# A nanobody against ribosomal protein S15

The binder covers a helical stretch and an adjoining loop on 30S ribosomal protein S15 from Acidobacteriota. This surface mixes charged side chains with isoleucines and glycines.

Target sequence: MAIKRDSLSRKLQSKADKMTEIEEQIEKLDDDVRRLKIEFDIYFNGGTKAPPHQSRASLEARIKRLNGNRDLSYARRYRLNSLISKYTAYRELWRRRLKAQGDDFI

Starting nanobody: QVQLQESGGGLVEAGGSLRLSCLGSGLISSFYYMGWFRQAPGKEREFVASIIGPDGRINYADSVKGRFTISRDNAKNTVYLQMSSLKPEDTAVYYCAGVYDDSEWVWGQGTQVTVSS

Backbone model:
Amino acid sequence: MAIKRDSLSRKLQSKADKMTEIEEQIEKLDDDVRRLKIEFDIYFNGGTKAPPHQSRASLEARIKRLNGNRDLSYARRYRLNSLISKYTAYRELWRRRLKAQGDDFI
Amino acid sequence: QVQLQESGGGLVEAGGSLRLSCLGSGLISSFYYMGWFRQAPGKEREFVASIIGPDGRINYADSVKGRFTISRDNAKNTVYLQMSSLKPEDTAVYYCAGVYDDSEWVWGQGTQVTVSS
């Protein structure tokens, strides 16, 4: 009984650690969306030579990985979907502004 | 809100060097972006150099690349612009700027750099 309880406790702890890690990744994603918006705002105000497409591509890759996770709780899925919706709106705004300048989007 | 103050401007001969300093009244590490801009008489303000993001990515305008170096010293709460091989076309008022995590811009008062031929 003690050995079996210890093994189950380790499995539950490992699953809880993975869920905490996923939640931290979603919150980090929220911060990085905000930071990417700041970088585009800086570019459009002439503060950098080029749009932050490398940061954008990296962020989109992380969104894709998190969005493909089938083990998200309902609350985490809802949170992630809200983030993706916000990001998609910003991305479309940036795409339109870049296109108006004569720049190709990626 | 952090205030920025430039110093180190002055008169210098072409080919010379000058180092500009931008001192913050509070922690400059709170800025997501720090940059140098310049404005010559009758011209629009133009980008010179920047440090952006937590990884400290550095960018330069093509006209100064290889001659100017931006750096940040958080212990001294200062951003520097080391200018070398100066040309008369570098004559301008130089401004330091910072941008917070909420896209709020903070500008210094500017320091005059004059390069004589």
């Amino acid at each position: 009984m003690a050995i079996k309880r210890d093994s189950l406790s380790r499995k539950l702890q490992s699953k809880a650690d993975k869920m905490t890690e996923i939640e931290e990744q979603i919150e980090k994603l929220d911060d990085d969306v905000r930071r990417l918006k700041i970088e585009f705002d800086i570019y459009f105000n002439g503060g950098t030579k080029a749009p932050p497409h490398q940061s954008r591509a990296s962020l989109e890759a992380r969104i894709k990985r998190l969005n493909g996770n089938r083990d998200l709780s309902y609350a985490r899925r809802y949170r992630l979907n809200s983030l993706i919706s916000k990001y998609t709106a910003y991305r479309e705004l940036w795409r339109r502004r870049l296109k108006a300048q004569g720049d190709d989007f990626i | 809100q952090v205030q920025l103050q430039e110093s180190g401007g002055g008169l210098v001969e072409a080919g010379g060097s000058l180092r500009l300093s931008c001192l913050g009244s509070g922690l400059i590490s709170s800025f997501y972006y720090m940059g140098w801009f310049r404005q010559a008489p009758g011209k629009e303000r133009e980008f010179v150099a920047s440090i952006i993001g937590p990884d400290g990515r550095i960018n330069y305008a093509d006209s100064v690349k290889g001659r100017f170096t931006i750096s940040r010293d958080n212990a001294k709460n200062t951003v520097y612009l080391q200018m070398s091989s100066l040309k008369p076309e570098d004559t301008a008022v130089y401004y330091c700027a910072g941008v917070y995590d909420d896209s709020e811009w903070v500008w210094g008062q500017g320091t005059q750099v004059t390069v004589s031929s």

All structures and binding effects here are computed predictions, not measurements. Residues are numbered sequentially along each chain, without an antibody scheme. Each round makes swaps in the working design, the best binder so far, and is judged against it.

## The CDRs across the helix and loop

Q: In round 1, are N59Y and D101W beneficial, detrimental or neutral?

A: Detrimental, by prediction. Binder D101 makes a salt bridge and a backbone hydrogen bond to target R34, while binder N59 only grazes target T48. Tryptophan cannot keep the salt bridge, a possible cause, but the variant has no reliable pose to inspect.

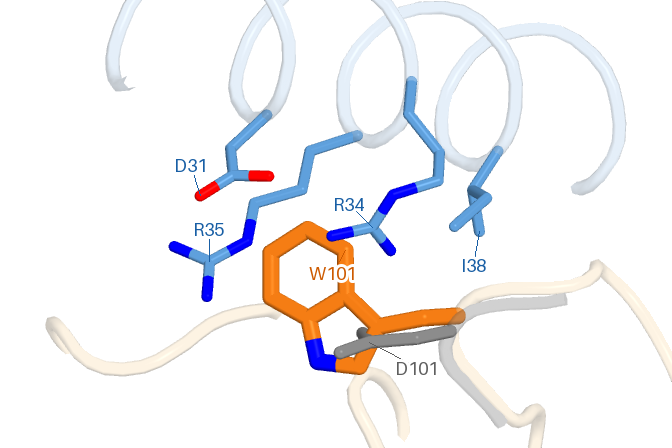
D101W overlaid on the earlier pose near target R34, R35 and I38, with the old side chain gray, the new one orange and target residues blue. Here and below, any dashes link polar atoms that lie close in one sampled model; the discussion ignores those that don't recur across predictions.

Q: In round 2, do Y33D and D101E make the association less stable?

A: Yes, it is predicted to be far less stable, with no dependable pose. Binder Y33 rests on target I42 and G47 and hydrogen-bonds to the G47 backbone. A short, charged aspartate probably replaces that ring poorly, though this round cannot separate the swaps.

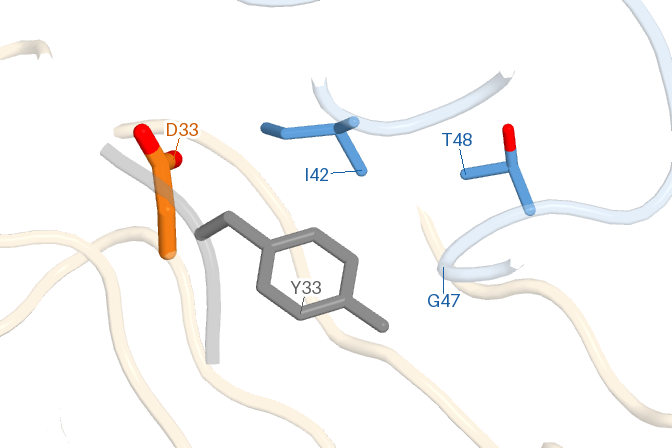
Y33D overlaid on the earlier pose near target I42, G47 and T48.

Q: In round 3, are Y100F, D101E and S103T likely to hurt the interaction?

A: Yes, they are predicted to hurt. In CDR3, Y100 brushes target I38, D101 pairs with target R34, and S103 hydrogen-bonds to target D41. All the swaps are conservative, yet the variant's placement is uncertain and the cause unclear.

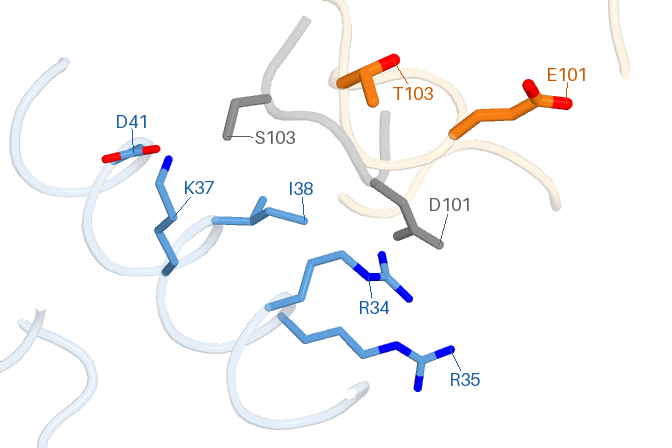
D101E and S103T overlaid on the earlier pose near target R34, I38 and D41.

Q: In round 4, which label fits S50N with P54W: beneficial, detrimental or neutral?

A: Detrimental in the model. In CDR2, S50 skims target G47 and T48, and P54 skims target R35. Added bulk or the loss of proline's rigidity may disturb the loop, but no trustworthy pose confirms either.

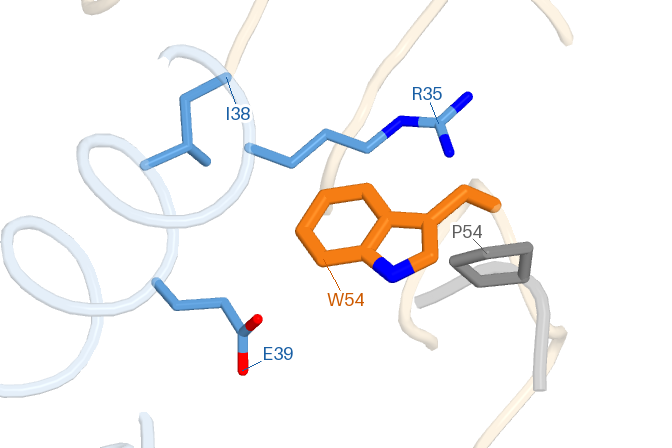
P54W near target R35, I38 and E39.

## The CDR1 tyrosines

Q: In round 5, does Y33H destabilize the association?

A: Yes, the computed loss is large, and the binder cannot be placed reliably. Histidine is smaller and more polar than tyrosine, so it probably covers target I42 less well and may not reach the target G47 backbone.

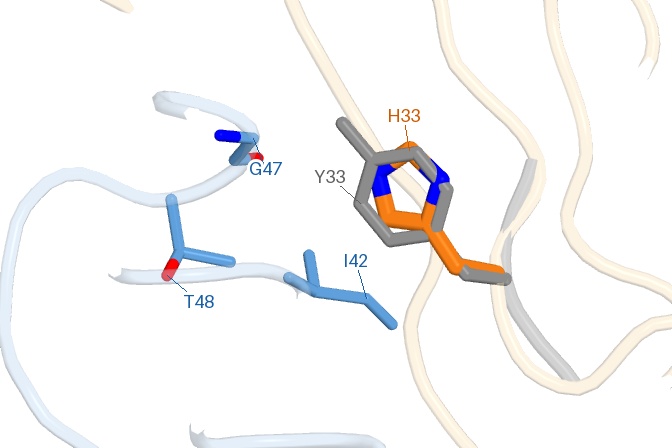
Y33H overlaid on the earlier pose near target I42, G47 and T48.

Q: In round 6, would Y32R and N59Y hurt the interaction?

A: Yes, they are expected to hurt badly, and the pose is unresolved. Binder Y32 lies against target R35 and E39 and hydrogen-bonds to E39. Arginine could pair with E39, but it removes the ring and brings positive charge near R35. The share due to N59Y is unknown.

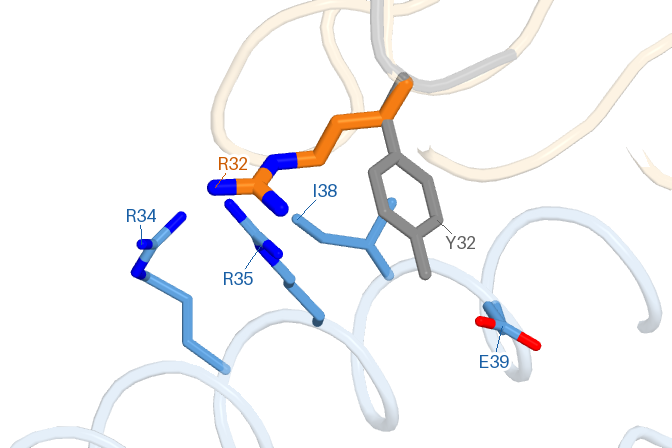
Y32R overlaid on the earlier pose near target R35, I38 and E39.

Q: In round 7, is Y32A beneficial, detrimental or neutral?

A: Detrimental, as modelled, with no firm pose. Alanine has neither the ring that meets target R35 and E39 nor the hydroxyl for hydrogen bonding. This lone swap suggests the tyrosine side chain itself matters.

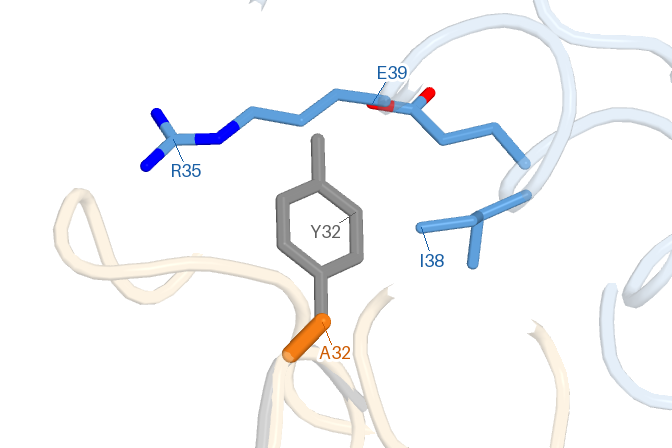
Y32A overlaid on the earlier pose near target R35, I38 and E39.

Q: In round 8, do Y32N, S50Y and P54Q make the complex less stable?

A: Yes, predicted stability falls sharply, and no convincing pose emerges. Asparagine lacks the broad face that binder Y32 offers target R35 and E39. The CDR2 swaps enlarge lightly touching residues and may also contribute.

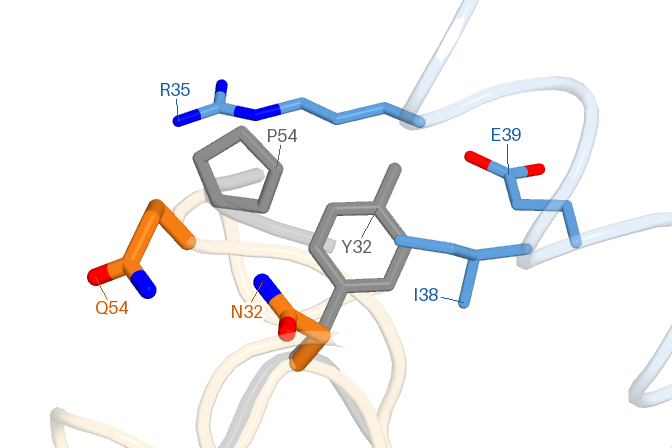
Y32N and P54Q overlaid on the earlier pose near target R35, I38 and E39.

## CDR3 and its neighbors along the helix

Q: In round 9, is D101E alone likely to hurt the interaction?

A: No, it is predicted to help, and it joins the working design. Glutamate keeps the salt bridge to target R34 and adds packing on target I38, although the backbone hydrogen bond drops out. Its extra methylene probably gives useful reach. The losses in rounds 2 and 3 therefore likely involve the accompanying swaps.

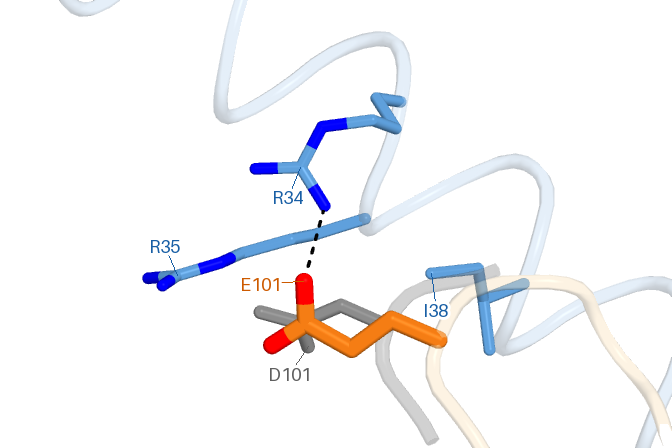
D101E near target R34, R35 and I38.

Q: In round 10, are Y100D and S103G beneficial, detrimental or neutral?

A: Beneficial, by prediction, and both are kept. Binder position 100 still only brushes target I38, and G103 does likewise, giving up serine's hydrogen bond to target D41. Binder Y32 and E101 also lose packing on I38. These contacts do not explain the gain.

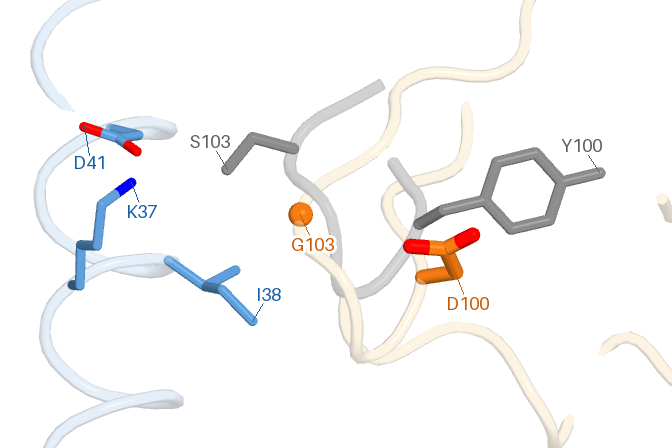
S103G and Y100D near target K37, I38 and D41.

Q: In round 11, do Y32K, R57K and D102N destabilize the association?

A: Yes, the modelled drop is large, and the pose is uncertain. Binder Y32 hydrogen-bonds to target E39 and binder R57 forms a salt bridge with it, while binder D102 is marginal beside target I38. Lysines may hold E39 less well, but no single swap can be blamed.

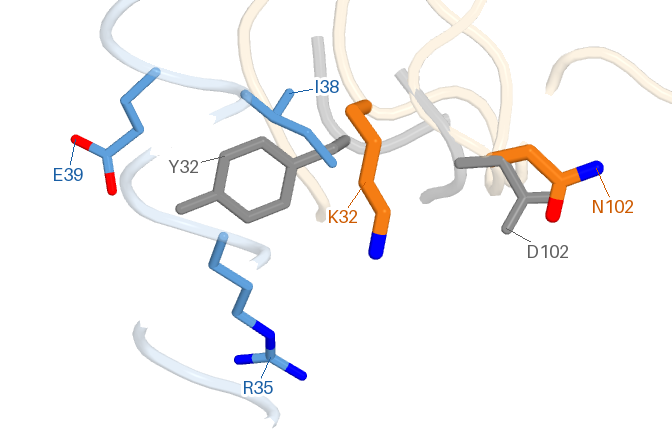
Y32K and D102N near target R35, I38 and E39.

Q: In round 12, would I52F and E101Y hurt the interaction?

A: Yes, they are expected to. In the working design, E101 now forms salt bridges with target R34 and R35 and a backbone hydrogen bond to R34. Tyrosine keeps that hydrogen bond and leans on R35, but loses the charge pairing, a plausible cost. Binder F52 meets target T48 where I52 met target E39. New packing by binder Y32 on target I38 and I42 apparently does not compensate.

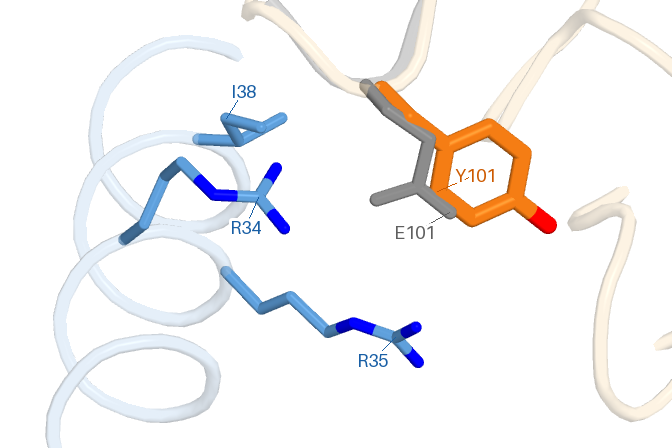
E101Y near target R34, R35 and I38.

## In and around CDR1 and CDR2

Q: In round 13, which label fits F31L with M34V: beneficial, detrimental or neutral?

A: Beneficial in the model, so both carry forward. Neither position touches the target steadily, before or after. They flank binder Y32 and Y33 and might help position those rings, but the contacts offer no explanation.

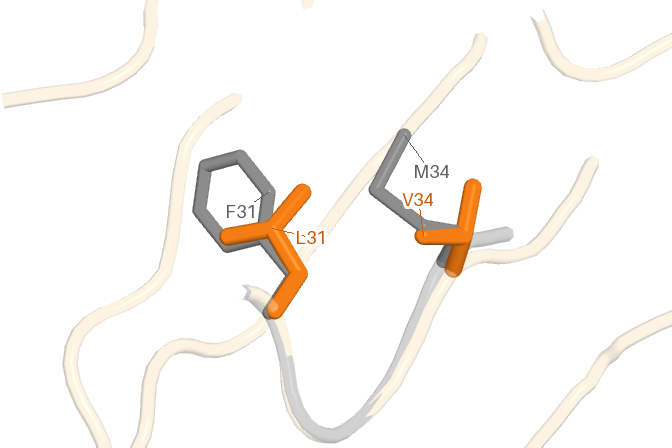
F31L and M34V, with no target residue close enough to draw.

Q: In round 14, does Y33H make the current complex less stable?

A: Yes, it is computed to be far less stable, again without a reliable pose. Even with altered neighbors, histidine seems unable to stand in for tyrosine against target I42 and G47.

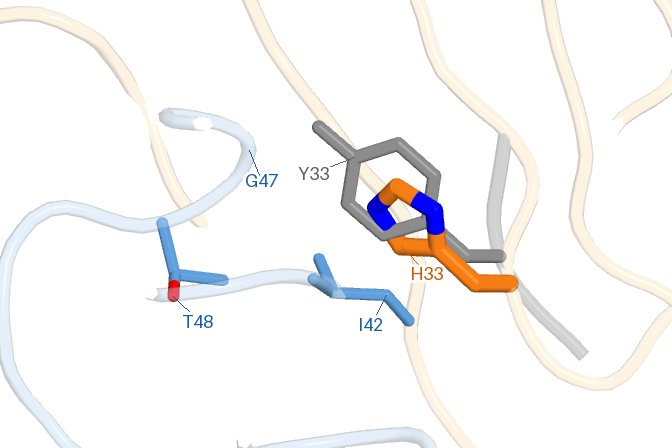
Y33H near target I42, G47 and T48.

Q: In round 15, is I52E likely to hurt the interaction?

A: Yes, it is predicted to hurt. Isoleucine packs against target E39, whereas glutamate puts a like charge beside it. Repulsion and lost packing probably outweigh the new contacts of binder Y32 with target I42 and binder W105 with target D41.

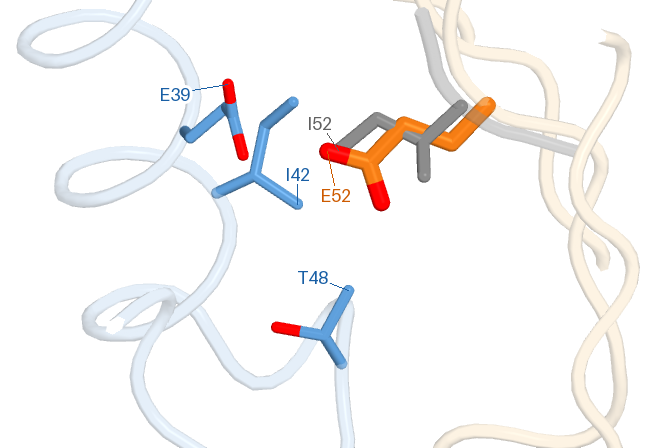
I52E near target E39, I42 and T48.

Q: In round 16, are I58L and E104R beneficial, detrimental or neutral?

A: About neutral, as modelled, so neither is adopted here. Neither position has a lasting target contact in either form, which may explain why even a charge reversal is tolerated.

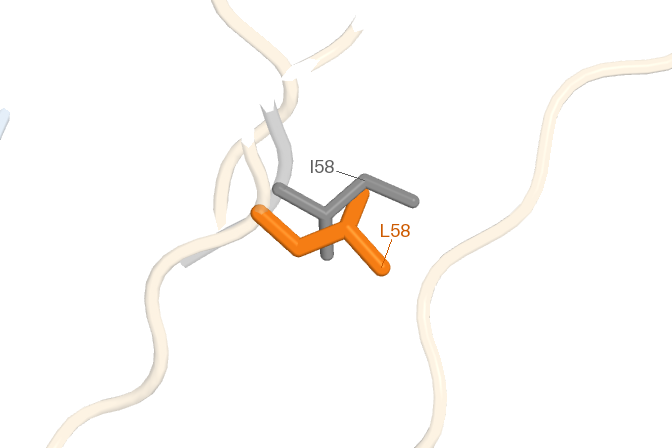
I58L, with no target residue close enough to draw.

Q: In round 17, do S50D, I58L and D102A make the association less stable?

A: No, it is predicted to become more stable, and all are kept. Where binder S50 only skimmed the target loop, D50 packs on target T48 and hydrogen-bonds to its backbone. Binder F47, I52 and N59 also settle against T48, while binder Y33 loses its contacts with target G47. Binder L58 has no steady contact, and binder A102, like the aspartate before it, just grazes target I38. The closer fit around T48 is a plausible cause, though S50D is not tested alone.

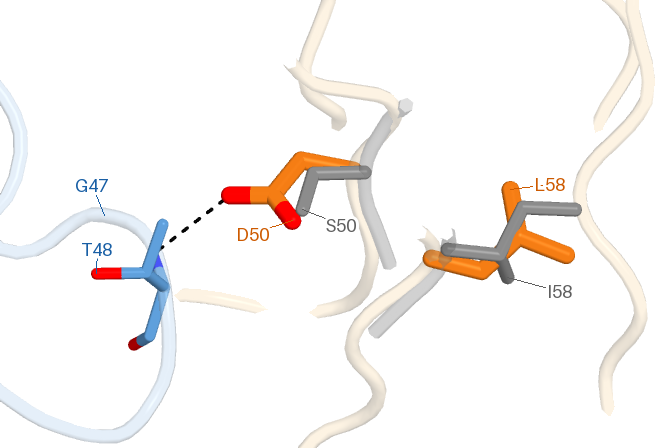
S50D and I58L, with target G47 and T48.

## What this target wants

The best design overall carries F31L, M34V, S50D, I58L, Y100D, D101E, D102A and S103G. It is predicted to bind far better than the starting nanobody, with a confidently modelled interface.

Its sequence: QVQLQESGGGLVEAGGSLRLSCLGSGLISSLYYVGWFRQAPGKEREFVADIIGPDGRLNYADSVKGRFTISRDNAKNTVYLQMSSLKPEDTAVYYCAGVDEAGEWVWGQGTQVTVSS

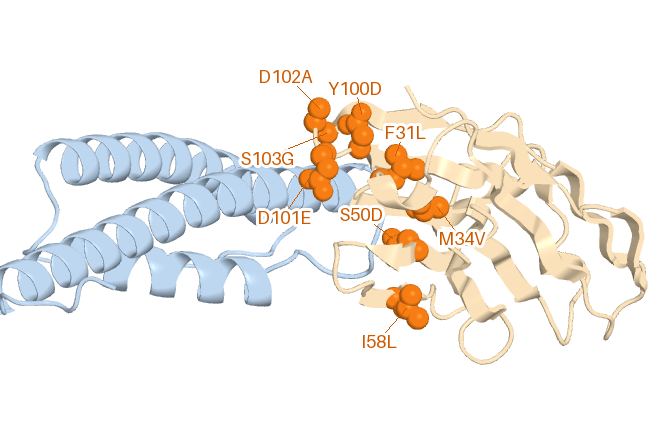
The whole final complex, with the target pale blue, the binder pale orange and side chains that differ from the start as orange spheres.

Along the helix, the predictions favor an acid at binder position 101, preferably glutamate, facing target R34 and R35. They favor tyrosine at binder 32, lying across target R35, I38 and E39, and tyrosine at binder 33, which covers target I42 together with binder V99 and W105. Target E39 is met by hydrophobic I52 and positively charged R57 from the binder.

At the target loop, the favored design sets framework F37 and F47 against the target's glycines, binder D50 against the backbone of target T48, and binder D62 opposite target K49.

The predictions argue against replacing either CDR1 tyrosine with the smaller or charged residues tried, and against an acid at binder 52. Aromatic residues at binder 101 also fare worse, though they are tested only alongside other swaps.